# Side-chain choices in a minibinder for an M23 peptidase domain protein

The target is a peptidase M23 domain-containing protein from Actinomycetes.

Target sequence: MTWSGLLLVITTLLPSGPADDAGGTTWRWPLRPAPEVLRPYDPPAHPWEPGHRGVDLAARPGQAVYAAGPGRVGYARDLAGRGVVTVIHGGLRTTYLPVRATVRPGRAVTAGTRIGVVEGALGHCGQVACLHWGLRRGLSYLDPLILVGRSPVRLLPWWDDEPERRVIHSPYTLYH

Starting binder sequence: MRFSERIAKILAFALSAILQDFGVNDDTEFKSDDLVATLADMEEFSDEELQQLRDYFGPKDSYSARELKRIIREAKSQ

The predicted pose of the binder on its target:
Amino acid sequence: MTWSGLLLVITTLLPSGPADDAGGTTWRWPLRPAPEVLRPYDPPAHPWEPGHRGVDLAARPGQAVYAAGPGRVGYARDLAGRGVVTVIHGGLRTTYLPVRATVRPGRAVTAGTRIGVVEGALGHCGQVACLHWGLRRGLSYLDPLILVGRSPVRLLPWWDDEPERRVIHSPYTLYH
Amino acid sequence: MRFSERIAKILAFALSAILQDFGVNDDTEFKSDDLVATLADMEEFSDEELQQLRDYFGPKDSYSARELKRIIREAKSQ
Repeated sequence: MTWSGLLLVITTLLPSGPADDAGGTTWRWPLRPAPEVLRPYDPPAHPWEPGHRGVDLAARPGQAVYAAGPGRVGYARDLAGRGVVTVIHGGLRTTYLPVRATVRPGRAVTAGTRIGVVEGALGHCGQVACLHWGLRRGLSYLDPLILVGRSPVRLLPWWDDEPERRVIHSPYTLYH
Repeated sequence: MRFSERIAKILAFALSAILQDFGVNDDTEFKSDDLVATLADMEEFSDEELQQLRDYFGPKDSYSARELKRIIREAKSQ
């Protein structure tokens, strides 16, 4: 009688958000506290062109770096004198550089598992230490800020590849 | 040696990302084993494809960023 509708407010009738293929997974910033973004995602038009394939986060040398989500360490070694760590999260991968790894390839991790520390002095951000944080699916880079709810939606082409519709509501009017 | 279209695409993708995201200059050196390990992390390769990558990079101990830029150009034209 009285429930009407309004229900349902509650009904979050909105479509599922940008983290659909990562749904049900908790994602966290790779630094604590949540860092300032020094340089945003700015993907190249073609893979070989100039751009910014992740984000640069304010950091200090020696600052602890954490896996942003559950998965396994894929790569943890130096490349051209800079430490690189990757974490595989099913069909997604995150990348963290420059990081002196404290984990080995194959290590199972959760969101917040420590994977290393920020290396100092190597100048991705000039004379300011930073953490470059990347997200990709196969050969497509994505804005990693999607994972923590801070990305502009229009930069997310992977939304166009939704393999199945997500369920939402019934007369339910919920979000997520 | 010519690569398959798949390997050429991955080379162009991965080497471009490395060169641009690392802030290197043309004289920066990359060890061959580290290049192959990085490429193998970015995509699953068959044992035959991995052997092709090892055979391609293995003759030299390292590659300069300048040489990698040339490899990118060649991969794009395949």

All structures and binding outcomes here come from computational prediction, and none from measurement.

## Step 1

Where does a binder carrying D41A and K76E stand relative to the starting design?

Result: Behind it in predicted binding. D41, in binder helix 2, hydrogen-bonds to target T86. Alanine still rests against target Y75 but cannot form that bond, a plausible cost. K76E keeps contact with target W48, though its reversed charge may also matter.

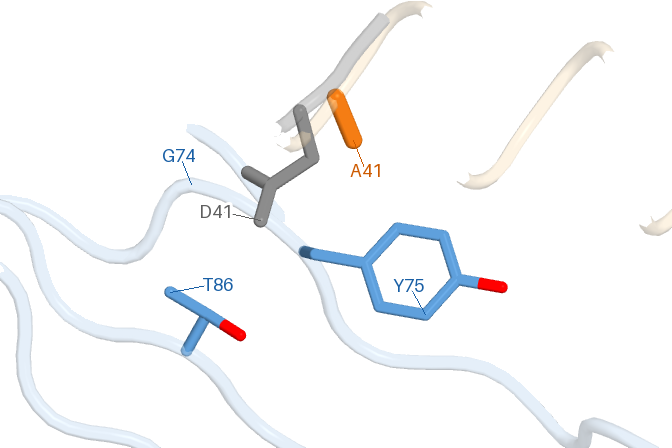
D41A beside target G74, Y75 and T86, with the old side chain gray, the new one orange and target residues blue. Each close-up shows one of several predicted models, with close polar atoms joined by dashes; the text counts only contacts that most of the models share.

## Step 2

Would F13Q, T28D and M42F help or hurt the interaction?

Result: Neither, really, in the prediction, so the starting design stays. Glutamine at binder position 13 loses the ring's contacts with target R136 and Y141. Meanwhile, binder D28 and D41 gain salt bridges to target R82 and R136, respectively, and binder F42 reaches target L139. Gains and losses may cancel.

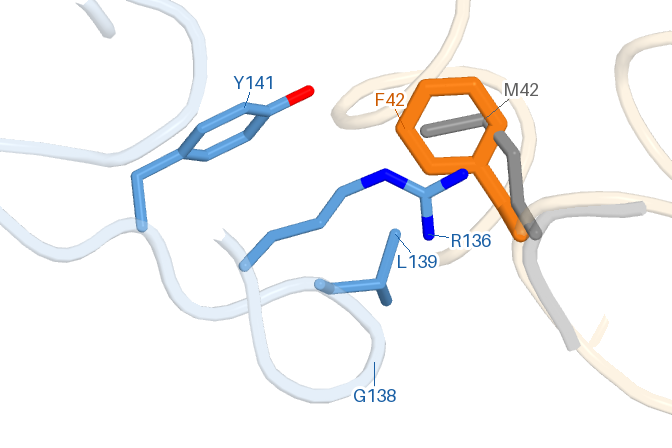
M42F beside target R136, G138, L139 and Y141.

## Step 3

Can I18L with D41V be regarded as beneficial for engaging the target?

Result: No, the pair is predicted to be strongly detrimental. Originally, binder I18 lies against target L79, and binder D41 bonds to target T86 in a way valine's side chain cannot. The variant cannot be placed reliably on the target, so there are no new contacts to explain the drop.

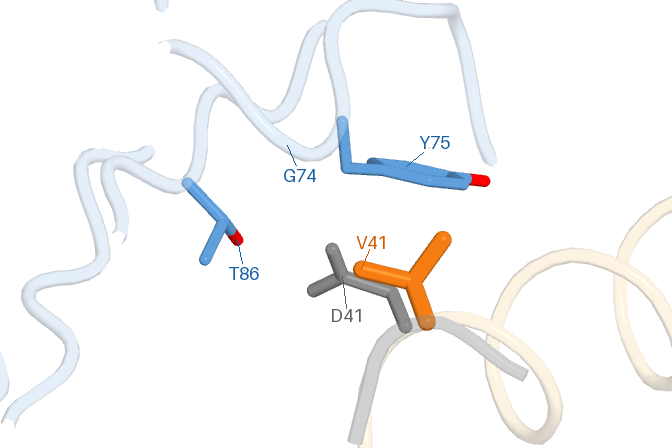
D41V beside target G74, Y75 and T86.

## Step 4

Would D41L and E43K compromise the binder's hold?

Result: Yes, the predicted hold weakens. Leucine touches target G74 and Y75, and the new loop lysine meets target R93. However, the bond to target T86 disappears, and binder A37 and T38 lose packing against target R77 and Y75. Hydrophobic contact seems a poor replacement for the aspartate's bond.

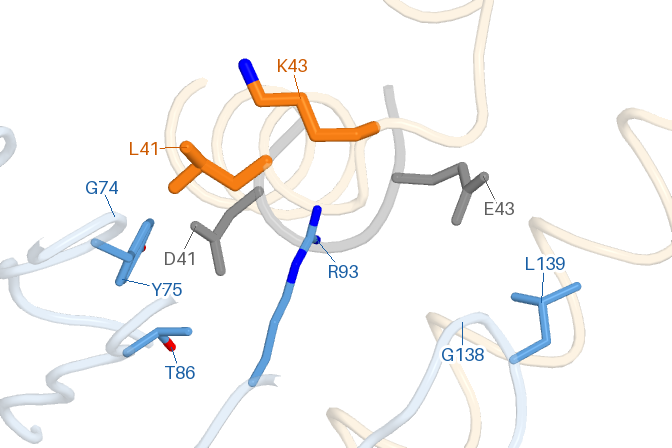
D41L and E43K near target Y75, T86, R93 and L139.

## Step 5

Where does the D21N and F22Y variant stand against the best design so far?

Result: Behind it, as modelled. F22, in binder helix 1, nestles among target L79, R82, V84 and L97. Tyrosine loses target V84 and the backbone hydrogen bond to target R82, perhaps because its hydroxyl suits this largely nonpolar pocket poorly. D21N also gives up packing against target H132, so either could be responsible.

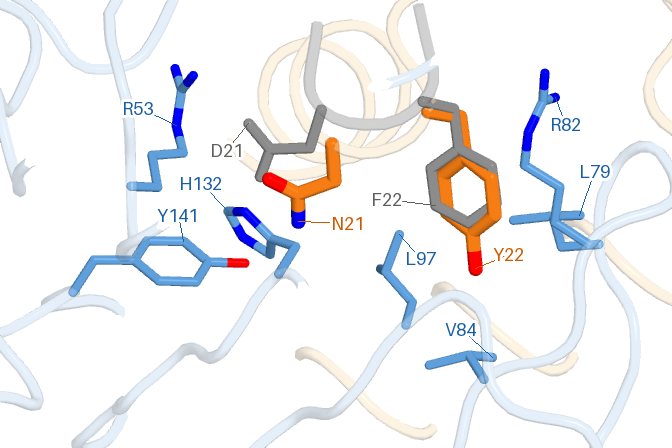
F22Y and D21N near target L79, R82, V84, L97 and H132.

## Step 6

Would F22L and A40V help or hurt?

Result: They help predicted binding greatly, and both are carried forward. Leucine no longer reaches target V84 but keeps target L79, R82 and L97, while binder G23 gains a backbone hydrogen bond to target R82. The smaller side chain may let the neighboring backbone settle closer. Binder V40 makes no lasting target contact, although an indirect contribution remains possible.

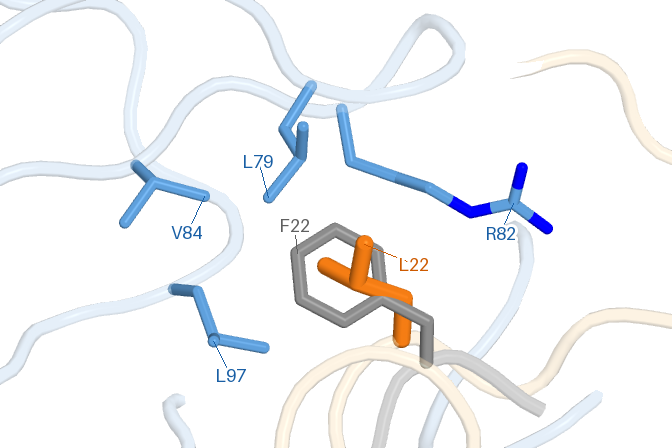
F22L among target L79, R82, V84 and L97.

## Step 7

Can T28D with E43A be considered beneficial?

Result: No, the pair is computed to be inconsequential and is set aside. Binder T28 only grazes the target, whereas aspartate forms a salt bridge with target R82. Alanine gives up the glutamate's contact with target L139, and binder helix 1 loses some packing, possibly offsetting the gain.

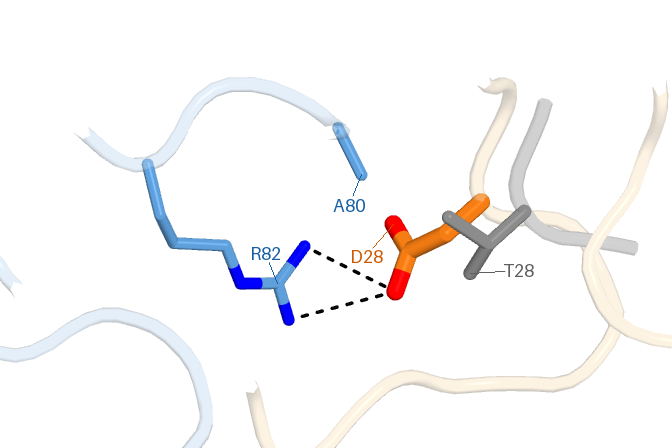
T28D beside target A80 and R82.

## Step 8

Are S16F and E43M likely to compromise the hold?

Result: Yes, the modelled hold weakens sharply. Binder S16 touches target W48, and phenylalanine extends to target E49, P50 and R53. Methionine keeps position 43 against target L139. Yet binder K9, F13 and I18 lose target L139, R136 and L79, respectively. The same losses are tolerated in step 7, so they do not explain a drop this large.

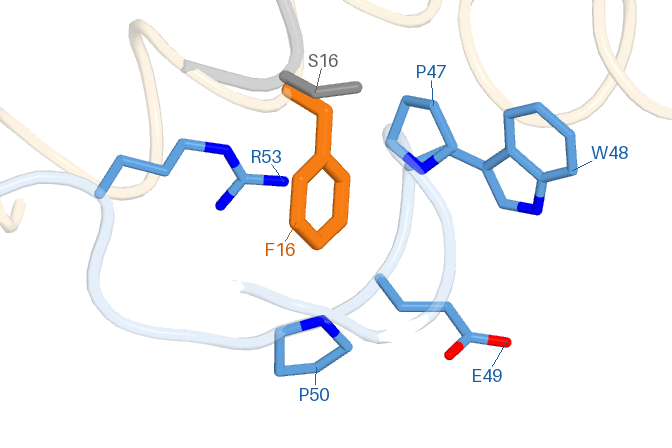
S16F beside target P47, W48, E49, P50 and R53.

## Step 9

Where do F30V and D41Y leave the binder relative to the best design so far?

Result: Far behind in predicted binding. F30, on the binder's strand, covers target L79 and A80, which the shorter valine scarcely reaches. Tyrosine at binder position 41 spreads as far as target I88 but loses the hydrogen bond to target T86. Either loss could outweigh the added packing.

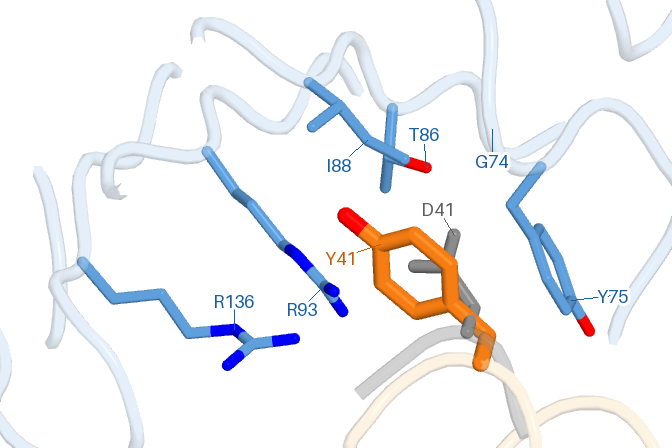
D41Y among target G74, Y75, T86, I88 and R93.

## Step 10

Would E43M and I72S help or hurt the interaction?

Result: They are predicted to hurt badly. Methionine retains target L139, while binder position 72 loses a marginal contact with target W48. Binder helix 1 sheds the same contacts as in step 7, leaving the size of the drop unexplained. Replacing isoleucine with a small polar residue might loosen the binder's own fold.

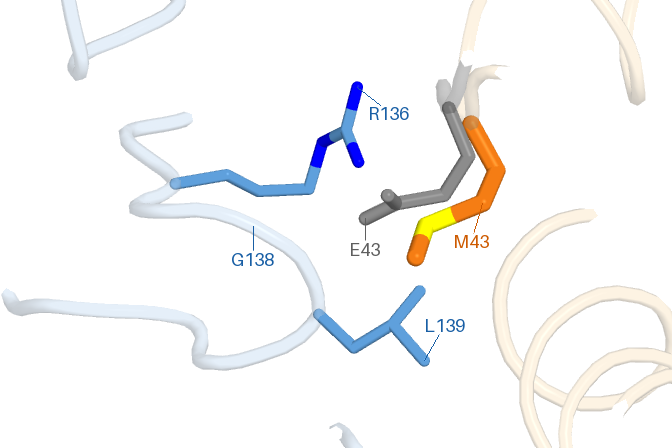
E43M beside target R136, G138 and L139.

## Step 11

Can S16T, Q20M and L22F be regarded as beneficial?

Result: No, they are highly detrimental in the prediction. Binder Q20 hydrogen-bonds to target R53 and the backbone of target E49 and G51. Methionine, lacking the amide, merely leans on target P50. Restoring binder F22 regains target V84, but the bond from binder G23 to target R82 disappears. Threonine keeps target W48. The lost hydrogen bonds are a likely cause.

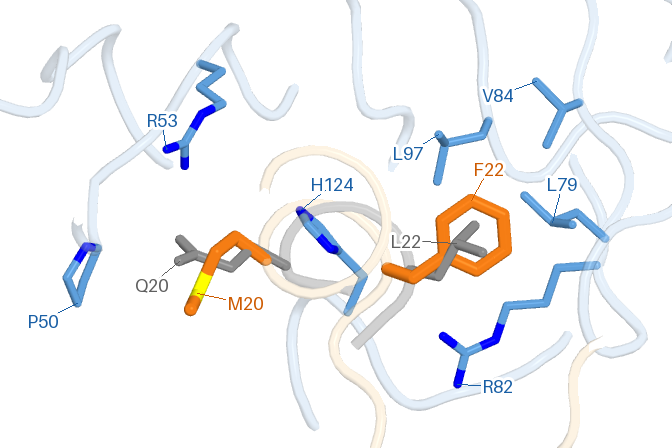
L22F and Q20M near target P50, R53, R82 and V84.

## Step 12

Would D21W, L22W and F30M compromise the binder's hold?

Result: Yes, they are expected to compromise it severely. Beforehand, binder D21 meets target H124 and H132, while binder L22 and F30 share target L79. Adjacent tryptophans may be too bulky here, but no dependable bound arrangement emerges to confirm this.

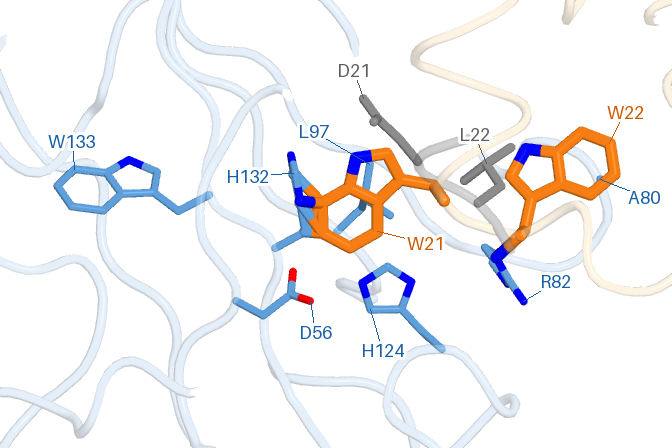
L22W and D21W near target R82, L97, H124 and H132.

## Step 13

Where does the variant with D34Q, E43T and K76I stand?

Result: About level with the best design so far in predicted binding, and it is not kept. D34Q trades a salt bridge with target R77 for packing against target L79 and a hydrogen bond to the backbone of target D78. Binder D33 takes over the salt bridge, which may compensate. Threonine loses target L139, and isoleucine preserves contact with target W48.

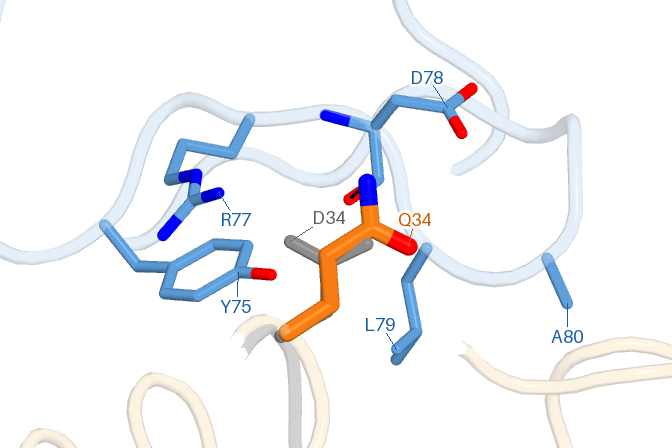
D34Q beside target R77, D78 and L79.

## Step 14

Would M42F and K76R help or hurt?

Result: They help, as modelled, and both are kept. Phenylalanine preserves methionine's packing and backbone hydrogen bond with target R136, and arginine, like lysine, lies against target W48. Binder D41 gains contacts with target R93 and R136, although binder F13 and S16 lose some packing. Each substitution pairs an aromatic ring with an arginine, often a favorable match, but neither is tested alone, and M42F also belongs to the neutral step 2.

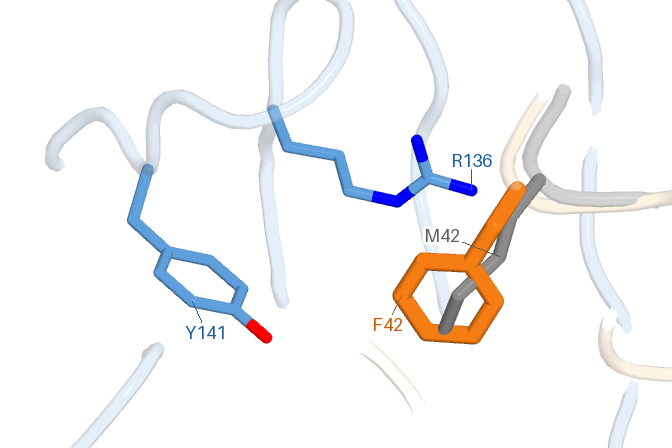
M42F beside target R136 and Y141.

## Step 15

Can F13H, I18F and T38A be considered beneficial for engagement?

Result: Yes, they are predicted to be beneficial, and all are carried forward. Histidine keeps target P47 and L139 but loses target Y141, which binder A17 now touches. Phenylalanine stays on target L79. Alanine gives up a hydrogen bond to target Y75 while packing against both that residue and target L79. Binder S16 and Q20 gain hydrogen bonds to the backbone of target P47 and G51, suggesting that together the substitutions seat helix 1 better.

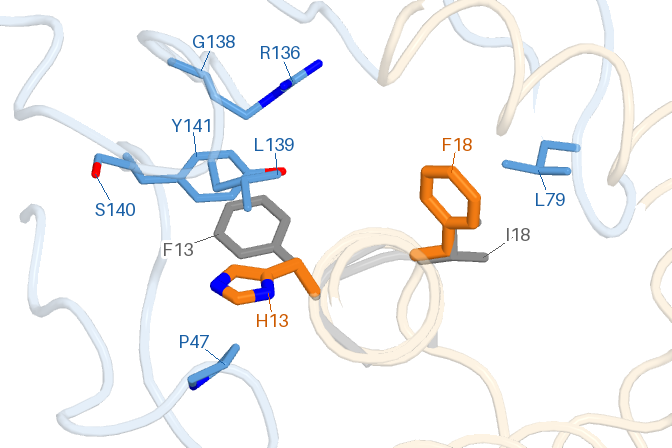
F13H and I18F near target P47, L79, L139 and Y141.

## Step 16

Are A12L and F42Y likely to compromise the hold?

Result: Unlikely; the predicted hold stays about the same, and neither is adopted. Binder A12 only brushes target P47, whereas leucine reaches target W48. Tyrosine adds packing and a hydrogen bond with target Y141. Binder Q20, however, loses its bond to target G51, perhaps cancelling these gains.

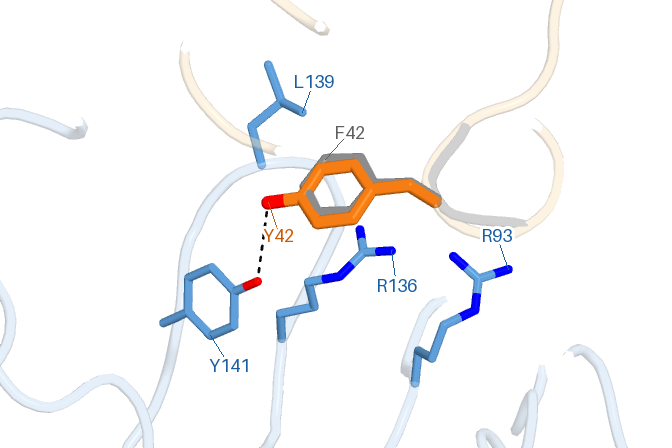
F42Y beside target R93, R136, L139 and Y141.

## What does this target want from a binder?

The best design overall comes from step 15. It carries F13H, I18F, F22L, T38A, A40V, M42F and K76R, has a confidently modelled interface, and is predicted to bind far better than the start.

Final binder sequence: MRFSERIAKILAHALSAFLQDLGVNDDTEFKSDDLVAALVDFEEFSDEELQQLRDYFGPKDSYSARELKRIIREARSQ

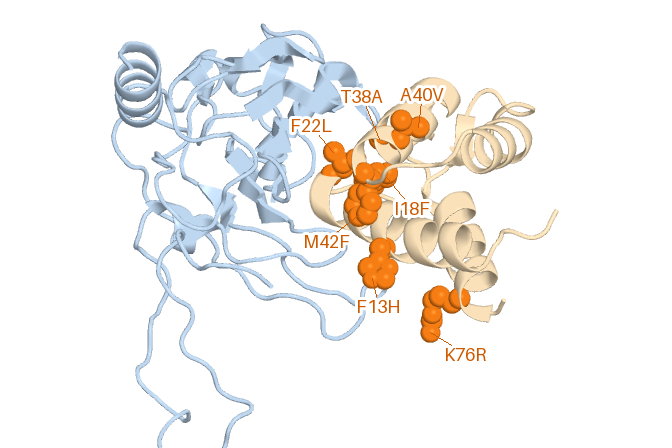
The final complex, with the target pale blue, the binder pale orange and side chains that differ from the start as orange spheres.

The predictions favor hydrophobic side chains around target L79, supplied by binder F18, L22, F30 and A38. At binder position 22, designs with leucine fare better than those with aromatic rings. Elsewhere, the favored design places F42 against target R136, H13 against target P47 and L139, and R76 against target W48.

They also favor specific polar partners: a glutamine at binder position 20 for target R53 and the nearby backbone, aspartate at 21 beside target H132, an acidic side chain near target R77, and aspartate at 41 for target T86. Every variant replacing binder D41 falls behind, although, as throughout, other substitutions accompany the change.

The predictions argue against trading the hydrogen bonds of binder Q20 and D41 for hydrophobic bulk, putting large rings at binder positions 16, 21 or 22, or shrinking binder F30. They favor preserving the existing polar network over simply adding contacts.